The target is a Roadblock/LAMTOR2 domain-containing protein.

Target sequence: MSTALDLITRVRGVRGAMLVSADDGIVIAEQLMEGIKGGAVAALAASLAGRLRRAMEAAGTGTSVFWHLQAEQGALLVVPDGNSSVAGGGGILVVAVAEPDVNIGLVRLELLRVAETVV

Starting minibinder sequence: RLVLPNFESREEFERYLRAFDRAAPGFSPDLVSRFKRAFRILYRGLLEEPEDPFFGSRSGLEIVLDFPDDNPDAQEFARLQDAAWEAARRQ

The two are predicted to dock like this:
């Protein structure tokens, strides 16, 4: 788990990476720079992932494969578990926290690689 | 790719939803209805829950969603959203 997170954290501009339980926002694994509040990041990612899932179900578009939250002070990047069962919302989120000017495409690729190994 | 904007007020959000109605002649009524419903779920804080930390607040956040390129409903939603933004900016 920690070795998998190294793929994400070695990208320039990434401040941390996490595996988060989608259902309850519990941190499964983390590798974070000092000062980052992993529990708060995890809760934010899980809460937003759940709302996005419900909204996209209502829209009928299917699930997003990657999303990110962009702010002035940083970015939160998430690959949700898109292959969970019909009964399950119990997937694992692969999460990165990064500088606002991080290479989004590169982080996306590394997050997707990690998601394949943990599913 | 779909960008979910941050709204500073309930009035701004409602104006955006009305823009979907103005853009609707180019889109099926069912599509427009579904996406308005999805937007109400996403922006619940402006409508129902003042404690919502993500949407309907002064967070200054944008959310960008990627979908597979072969998702026709997501493509059509993006086109509707673009048309609605253009309609809203003309006011």
């Amino acid at each position: 788990m920690s070795t998998a997170l190294d793929l994400i954290t070695r990208v320039r501009g990434v401040r941390g990476a996490m595996l988060v339980s989608a259902d309850d926002g519990i941190v499964i694994a983390e590798q974070l720079m000092e000062g980052i509040k992993g529990g708060a990041v995890a809760a934010l990612a899980a809460s937003l992932a759940g709302r996005l899932r419900r909204a996209m179900e209502a829209a009928g578009t299917g699930t997003s494969v990657f999303w990110h939250l962009q702010a002035e002070q940083g970015a939160l990047l998430v690959v949700p578990d898109g292959n969970s069962s019909v009964a399950g919302g119990g997937g694992i989120l692969v999460v990165a926290v990064a500088e606002p000017d991080v290479n989004i495409g590169l982080v996306r690729l590394e997050l997707l690689r990690v998601a394949e190994t943990v599913v | 790719r779909l960008v979910l904007p941050n709204f500073e007020s309930r009035e701004e959000f409602e104006r955006y939803l009305r823009a979907f109605d103005r853009a609707a002649p180019g889109f099926s009524p069912d599509l427009v209805s579904r996406f308005k419903r999805a937007f109400r779920i996403l922006y619940r804080g402006l409508l129902e829950e003042p404690e919502d930390p993500f949407f309907g607040s002064r967070s200054g956040l944008e959310i960008v969603l990627d979908f597979p390129d072969d998702n026709p409903d997501a493509q059509e939603f993006a086109r509707l959203q673009d048309a609605a933004w253009e309609a809203a900016r003309r006011q």

All structures and outcomes here come from computational predictions, and no affinity was measured.

The first mutant, F55L+E62K, was predicted to be neutral. In a binder loop, F55 had packed against target L48 and R51, whereas the smaller leucine only grazed R51. Binder position 62, in strand 2, kept its backbone hydrogen bonding with target Q70, which may explain why the charge reversal was tolerated. The starting design remained the running best.

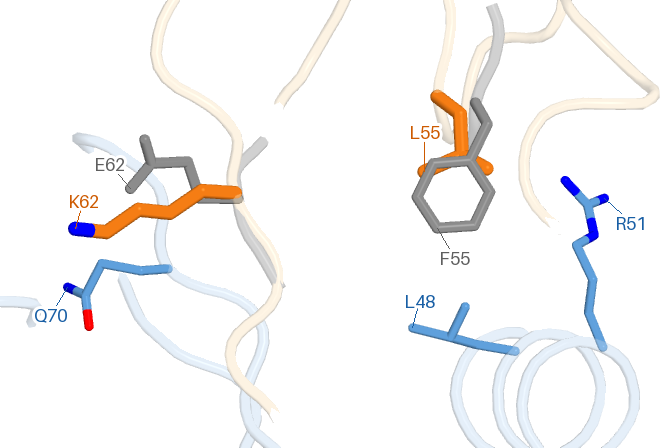
E62K and F55L near target L48, R51 and Q70, with old side chains in gray, new ones in orange and target residues in blue. Dashes in these pictures mark polar contacts in a single prediction; the discussion ignores those that don't recur across predictions.

Predicted binding was weaker for F55D+V64N, which could not be placed reliably on the target. Binder V64 had paired its backbone with target H68 and packed against that residue. Both substitutions made a hydrophobic contact polar, and asparagine also favors strands less than valine does, so either could have been responsible.

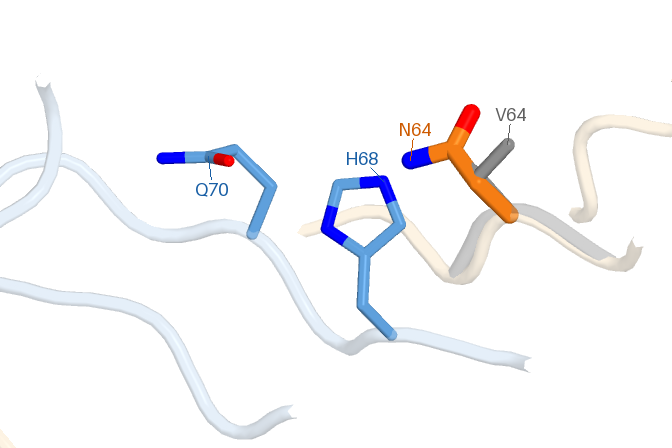
V64N beside target H68 and Q70.

A38E was predicted to be strongly deleterious. On binder helix 2, A38 had rested against A55 and A59 of a target helix. The mutant gave no trustworthy complex, plausibly because these alanines offer a carboxylate nothing to make up for the water it loses on burial.

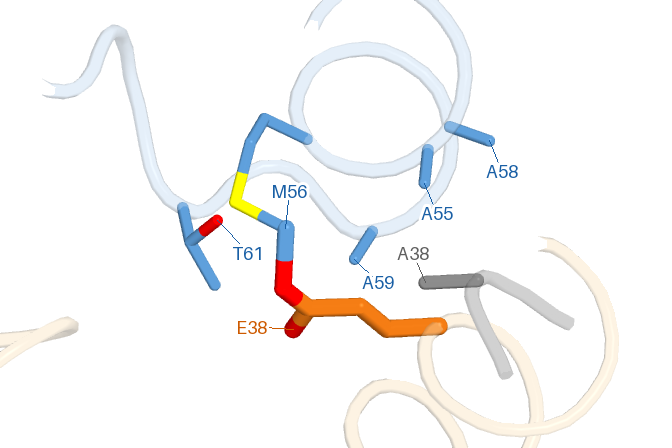
A38E among target A55, M56, A58, A59 and T61.

I63P ranked lower than the running best. Binder I63 had packed against target L48 and L69 from between the backbone-paired positions 62 and 64. Proline lacks an amide hydrogen and restricts the backbone, so it probably distorted strand 2, though the modelled binding mode was too uncertain to show this.

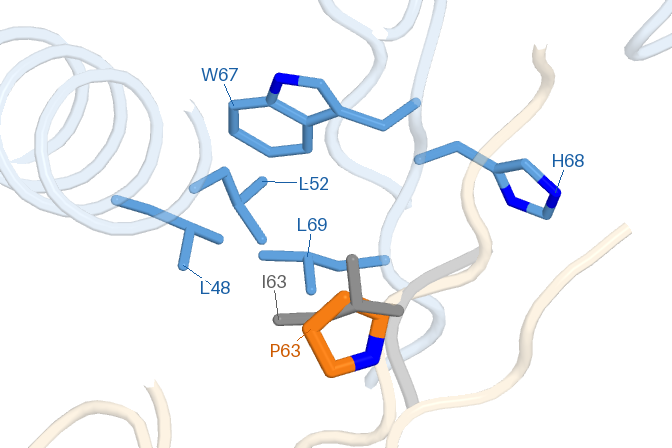
I63P with target L48, L52, W67, H68 and L69.

D73G was predicted to be harmless. In binder helix 3, D73 had packed on target T61, while glycine only brushed G60 and T61. A close approach of like charges, binder R44 and target R51, also disappeared. The aspartate appeared dispensable, but the substitution brought no gain and was not kept.

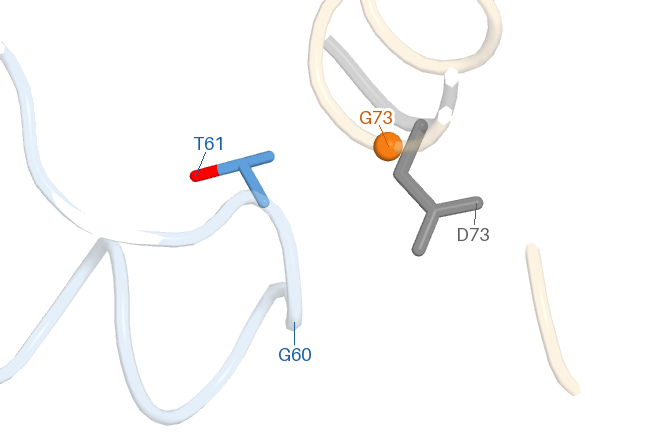
D73G next to target G60 and T61.

R37A+N71D left the ranking essentially unchanged. On binder helix 2, R37 had made only glancing contact with target A58, so alanine had little to lose. Binder loop residue 71 moved its hydrogen bond from the backbone of target T61 to that of G62, and binder F67 gained packing on G62. One loop contact seemed to stand in for another.

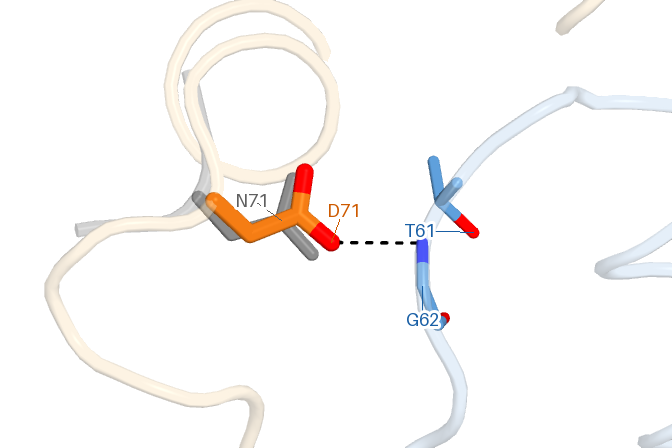
N71D alongside target T61 and G62.

A38V was predicted to be neutral. Valine kept the contact with target A55 and reached M56 in place of A59, while binder I41 and L65 lost their packing on target R54 and S64, respectively. A somewhat larger nonpolar side chain evidently fitted here, but it exchanged contacts without a net benefit.

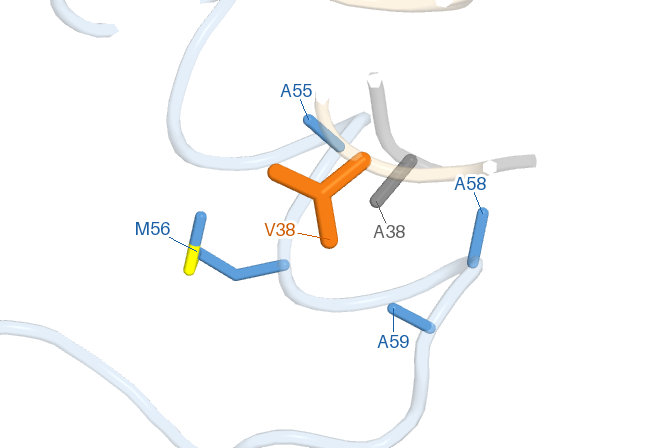
A38V facing target A55, M56, A58 and A59.

The mutant A38W+L65P was predicted to be harmful, and its position on the target was unresolved. In binder strand 2, L65 had packed against target L52, M56, S64 and W67. Proline could have disrupted both this packing and the strand, and tryptophan could have been too bulky at 38; the pair did not separate these possibilities.

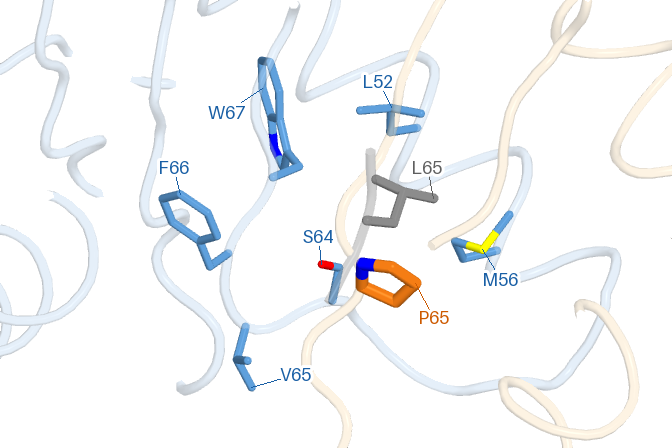
L65P near target L52, M56, S64, V65, F66 and W67, with the mutant laid onto the earlier design's pose.

Predicted binding was much stronger with A38L. Leucine held target A55 and A59, as alanine had, and extended to M56 and T61. Nearby, binder R34 moved its hydrogen bond from the backbone of target A59 to G60, and binder R37 gained packing on A59. These gains apparently outweighed the loss of binder I41's contact with target R54 and of binder L42's backbone hydrogen bond to target R51. Leucine probably filled a nonpolar space that alanine and valine were too short to span and that suited glutamate poorly. A38L became the running best and the basis for the next mutant.

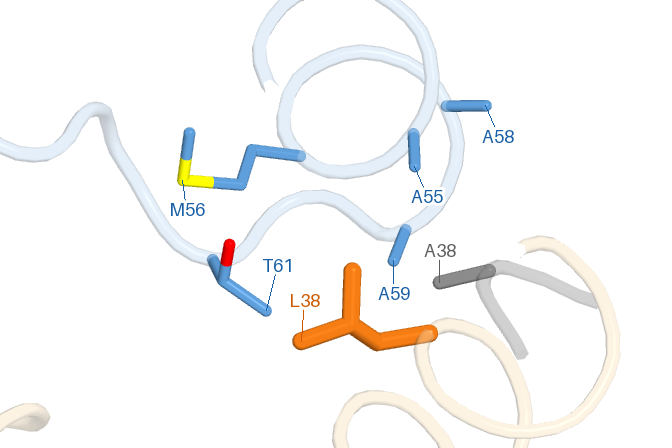
A38L against target A55, M56, A58, A59 and T61.

F54Y+G60Q ranked far below the new running best. Binder loop residue F54 had nestled among target L44, S47, L48, R51 and L69, but tyrosine lay elsewhere, skimming target R15, I36, Q73 and V97. Glutamine at binder position 60 made only faint contacts around target Q70. The added hydroxyl may have been unwelcome among the leucines, or replacing the flexible glycine may have reshaped the loop.

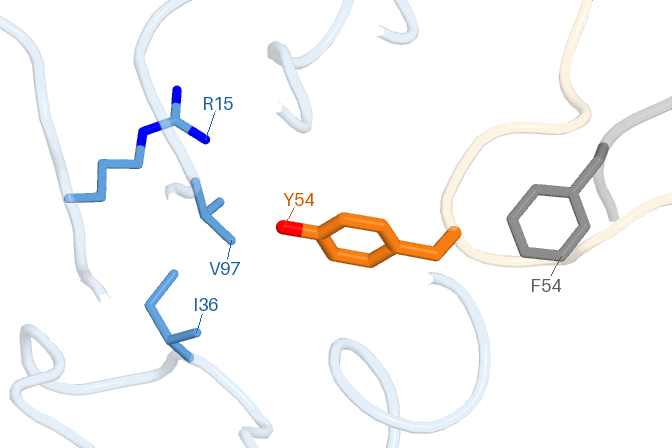
F54Y with target R15, I36 and V97, the old binder laid onto the new pose.

E62R was predicted to be neutral and was set aside. Like lysine before it, arginine preserved the backbone pairing with target Q70. The target seemed to recognize the main chain here, with little regard for side-chain charge.

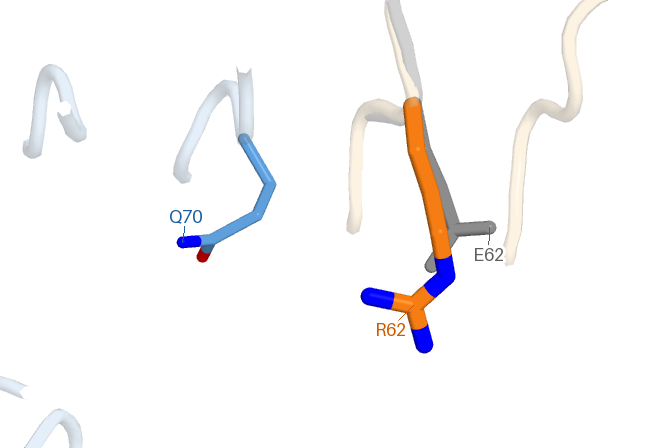
E62R opposite target Q70.

R37K ranked level with the running best. With L38 in place, binder R37 had hydrogen bonded to the backbone of target A58 and A59. Lysine kept the bond to A58 and the packing on A59, so a similarly long, positive side chain appeared sufficient. Arginine was retained.

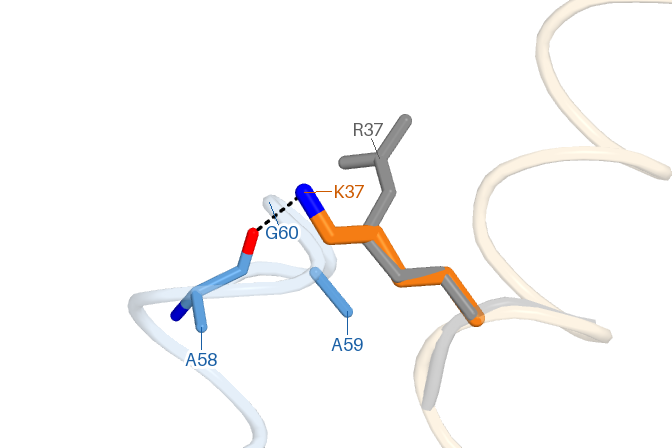
R37K near target A58, A59 and G60.

F67V was predicted to be very harmful. Just beyond binder strand 2, F67 had covered target M56 and the loop residues G62, T63 and S64. Valine scarcely reached M56, and although binder L65 picked up contact with that methionine, it apparently could not replace the broad surface of the ring.

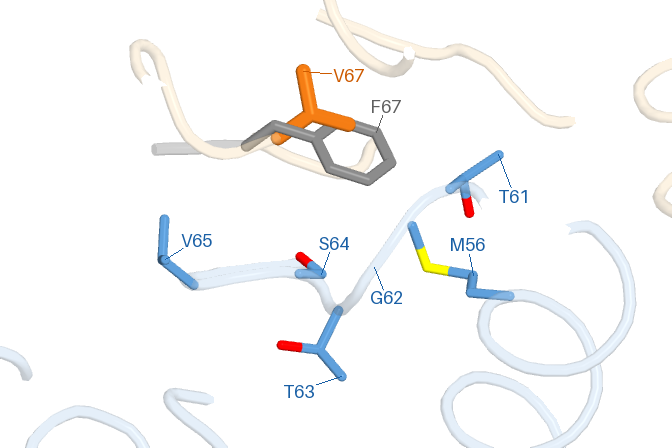
F67V with target M56 and the stretch from T61 to V65.

Predicted binding was far weaker for E62F+L65R, and the binder shifted on the target. L65 had packed on target L52 and W67, whereas arginine lay against F66 and H68 and paired its backbone with F66. Phenylalanine at binder position 62 packed on target L48 and lost the pairing with Q70. The strand may have moved to keep a charge out of a hydrophobic site, or to bury the new ring.

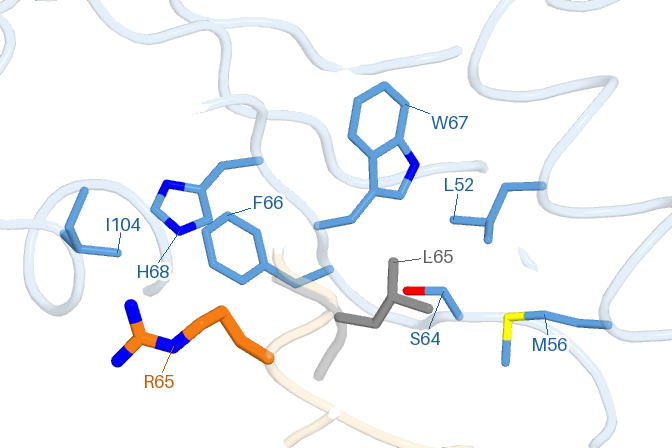
L65R among target L52, M56, S64, F66, W67, H68 and I104.

I63L was predicted to be strongly deleterious. Leucine kept target L69 but left L48 for L52 and W67. Binder F55 also lost its packing on target L48 and R51, moving to L69. The two side chains are isomers, so shape was the likely issue: beta-branched isoleucine favors strands and may have held the neighboring loop in place.

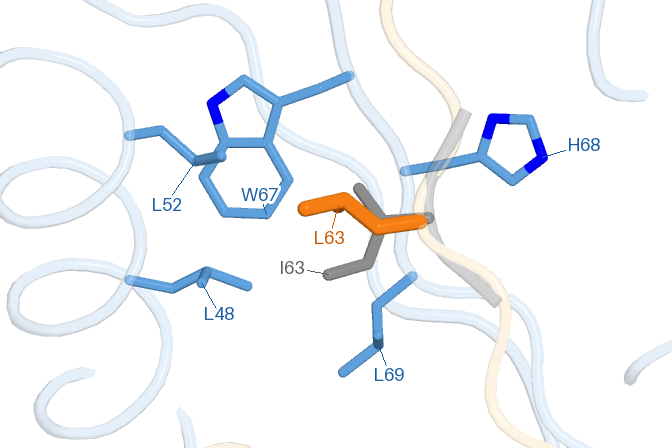
I63L surrounded by target L48, L52, W67, H68 and L69.

L61V+D66E was predicted to be beneficial. In the binder loop before strand 2, valine kept the contact with target L69 and gave up A71. Within the strand, E66 retained the backbone hydrogen bonds to target S64, V65 and F66 and the salt bridge with R108, while adding packing on R108. Glutamate's extra methylene may have improved that fit, although neither substitution was tested alone. Both joined A38L in the running best.

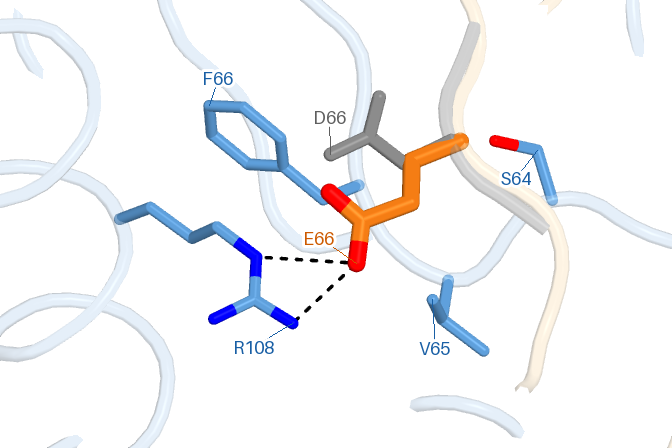
D66E with target S64, V65, F66 and R108.

G45A+N71D ranked much lower than this running best. On binder helix 2, G45 had made no lasting target contact, but alanine pressed on target R51, which gained salt bridges with binder E48 and E49. Farther along the interface, binder R37, L38 and I41 lost packing on target A59, T61 and A58, respectively. Binder position 71 made only slight contact before and after. Since N71D had been tolerated in an earlier background, the new methyl group was the likelier cause, perhaps by displacing the helix.

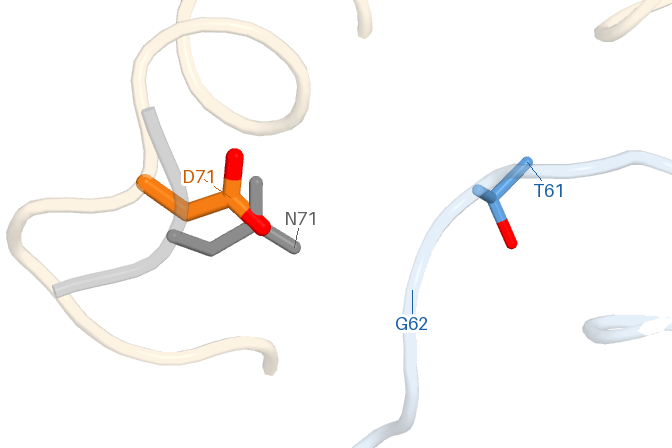
N71D close to target T61 and G62.

G45A+F55L was predicted to be severely harmful. Binder A45 only grazed target R51, while L55 left the L48 and R51 site for target L69, A71, G74 and A75. Binder E49 gained a salt bridge with R51, but binder D52 lost its own, and binder I41 and L42 lost packing on target A58 and A55. F55L had previously been part of a neutral mutant, which again cast suspicion on G45A without isolating it.

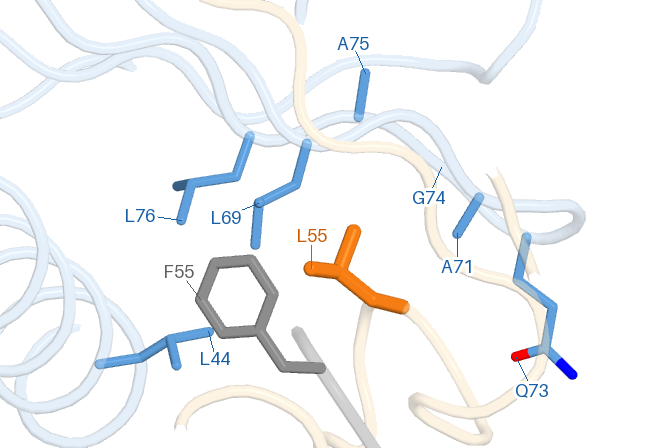
F55L with target L44, L69, A71 and Q73 to L76, the old binder laid onto the new pose.

The best design overall was A38L+L61V+D66E, which ranked far above the start and had a confidently predicted interface.

Final sequence: RLVLPNFESREEFERYLRAFDRAAPGFSPDLVSRFKRLFRILYRGLLEEPEDPFFGSRSGVEIVLEFPDDNPDAQEFARLQDAAWEAARRQ

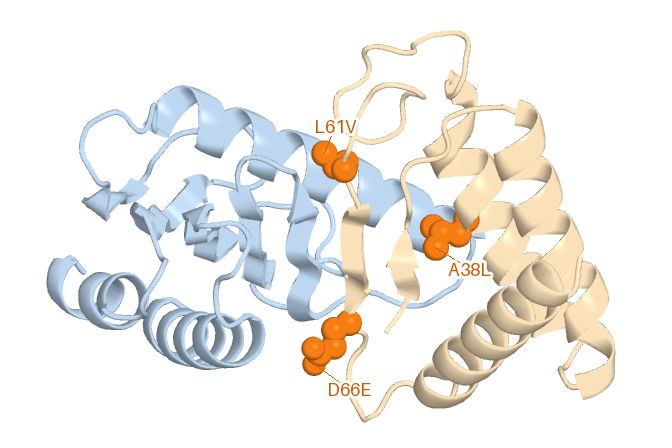
The final complex, with the target in pale blue, the binder in pale orange and the side chains that differ from the start as orange spheres.

The predictions favored a binder that paired a strand with the target's V65 to Q70 edge and covered the adjoining helix with well-fitted hydrophobic side chains. The clearest gain came from leucine at binder position 38, spanning target A55, M56, A59 and T61, with binder I41 and L42 packed alongside. Binder position 63 preferred isoleucine against target L48 and L69, and position 67 preferred a large aromatic ring over target M56 and the following loop. Binder F54, V64 and L65 also carried hydrophobic contacts and seemed worth keeping, though they were changed only in paired substitutions.

Among the charged contacts, the favored design placed binder E66, introduced together with V61, against target R108, and binder D52 against target R51. There was more freedom at binder positions 37 and 73, and position 62 accepted either charge while its backbone stayed paired.

The predictions argued against a negative charge at binder position 38, proline in strand 2, a small side chain at 67 and even leucine at 63. More tentatively, they disfavored a charge at 65 and any enlargement of G45. Additional salt bridges to target R51 did not rescue mutants whose hydrophobic packing had been disturbed.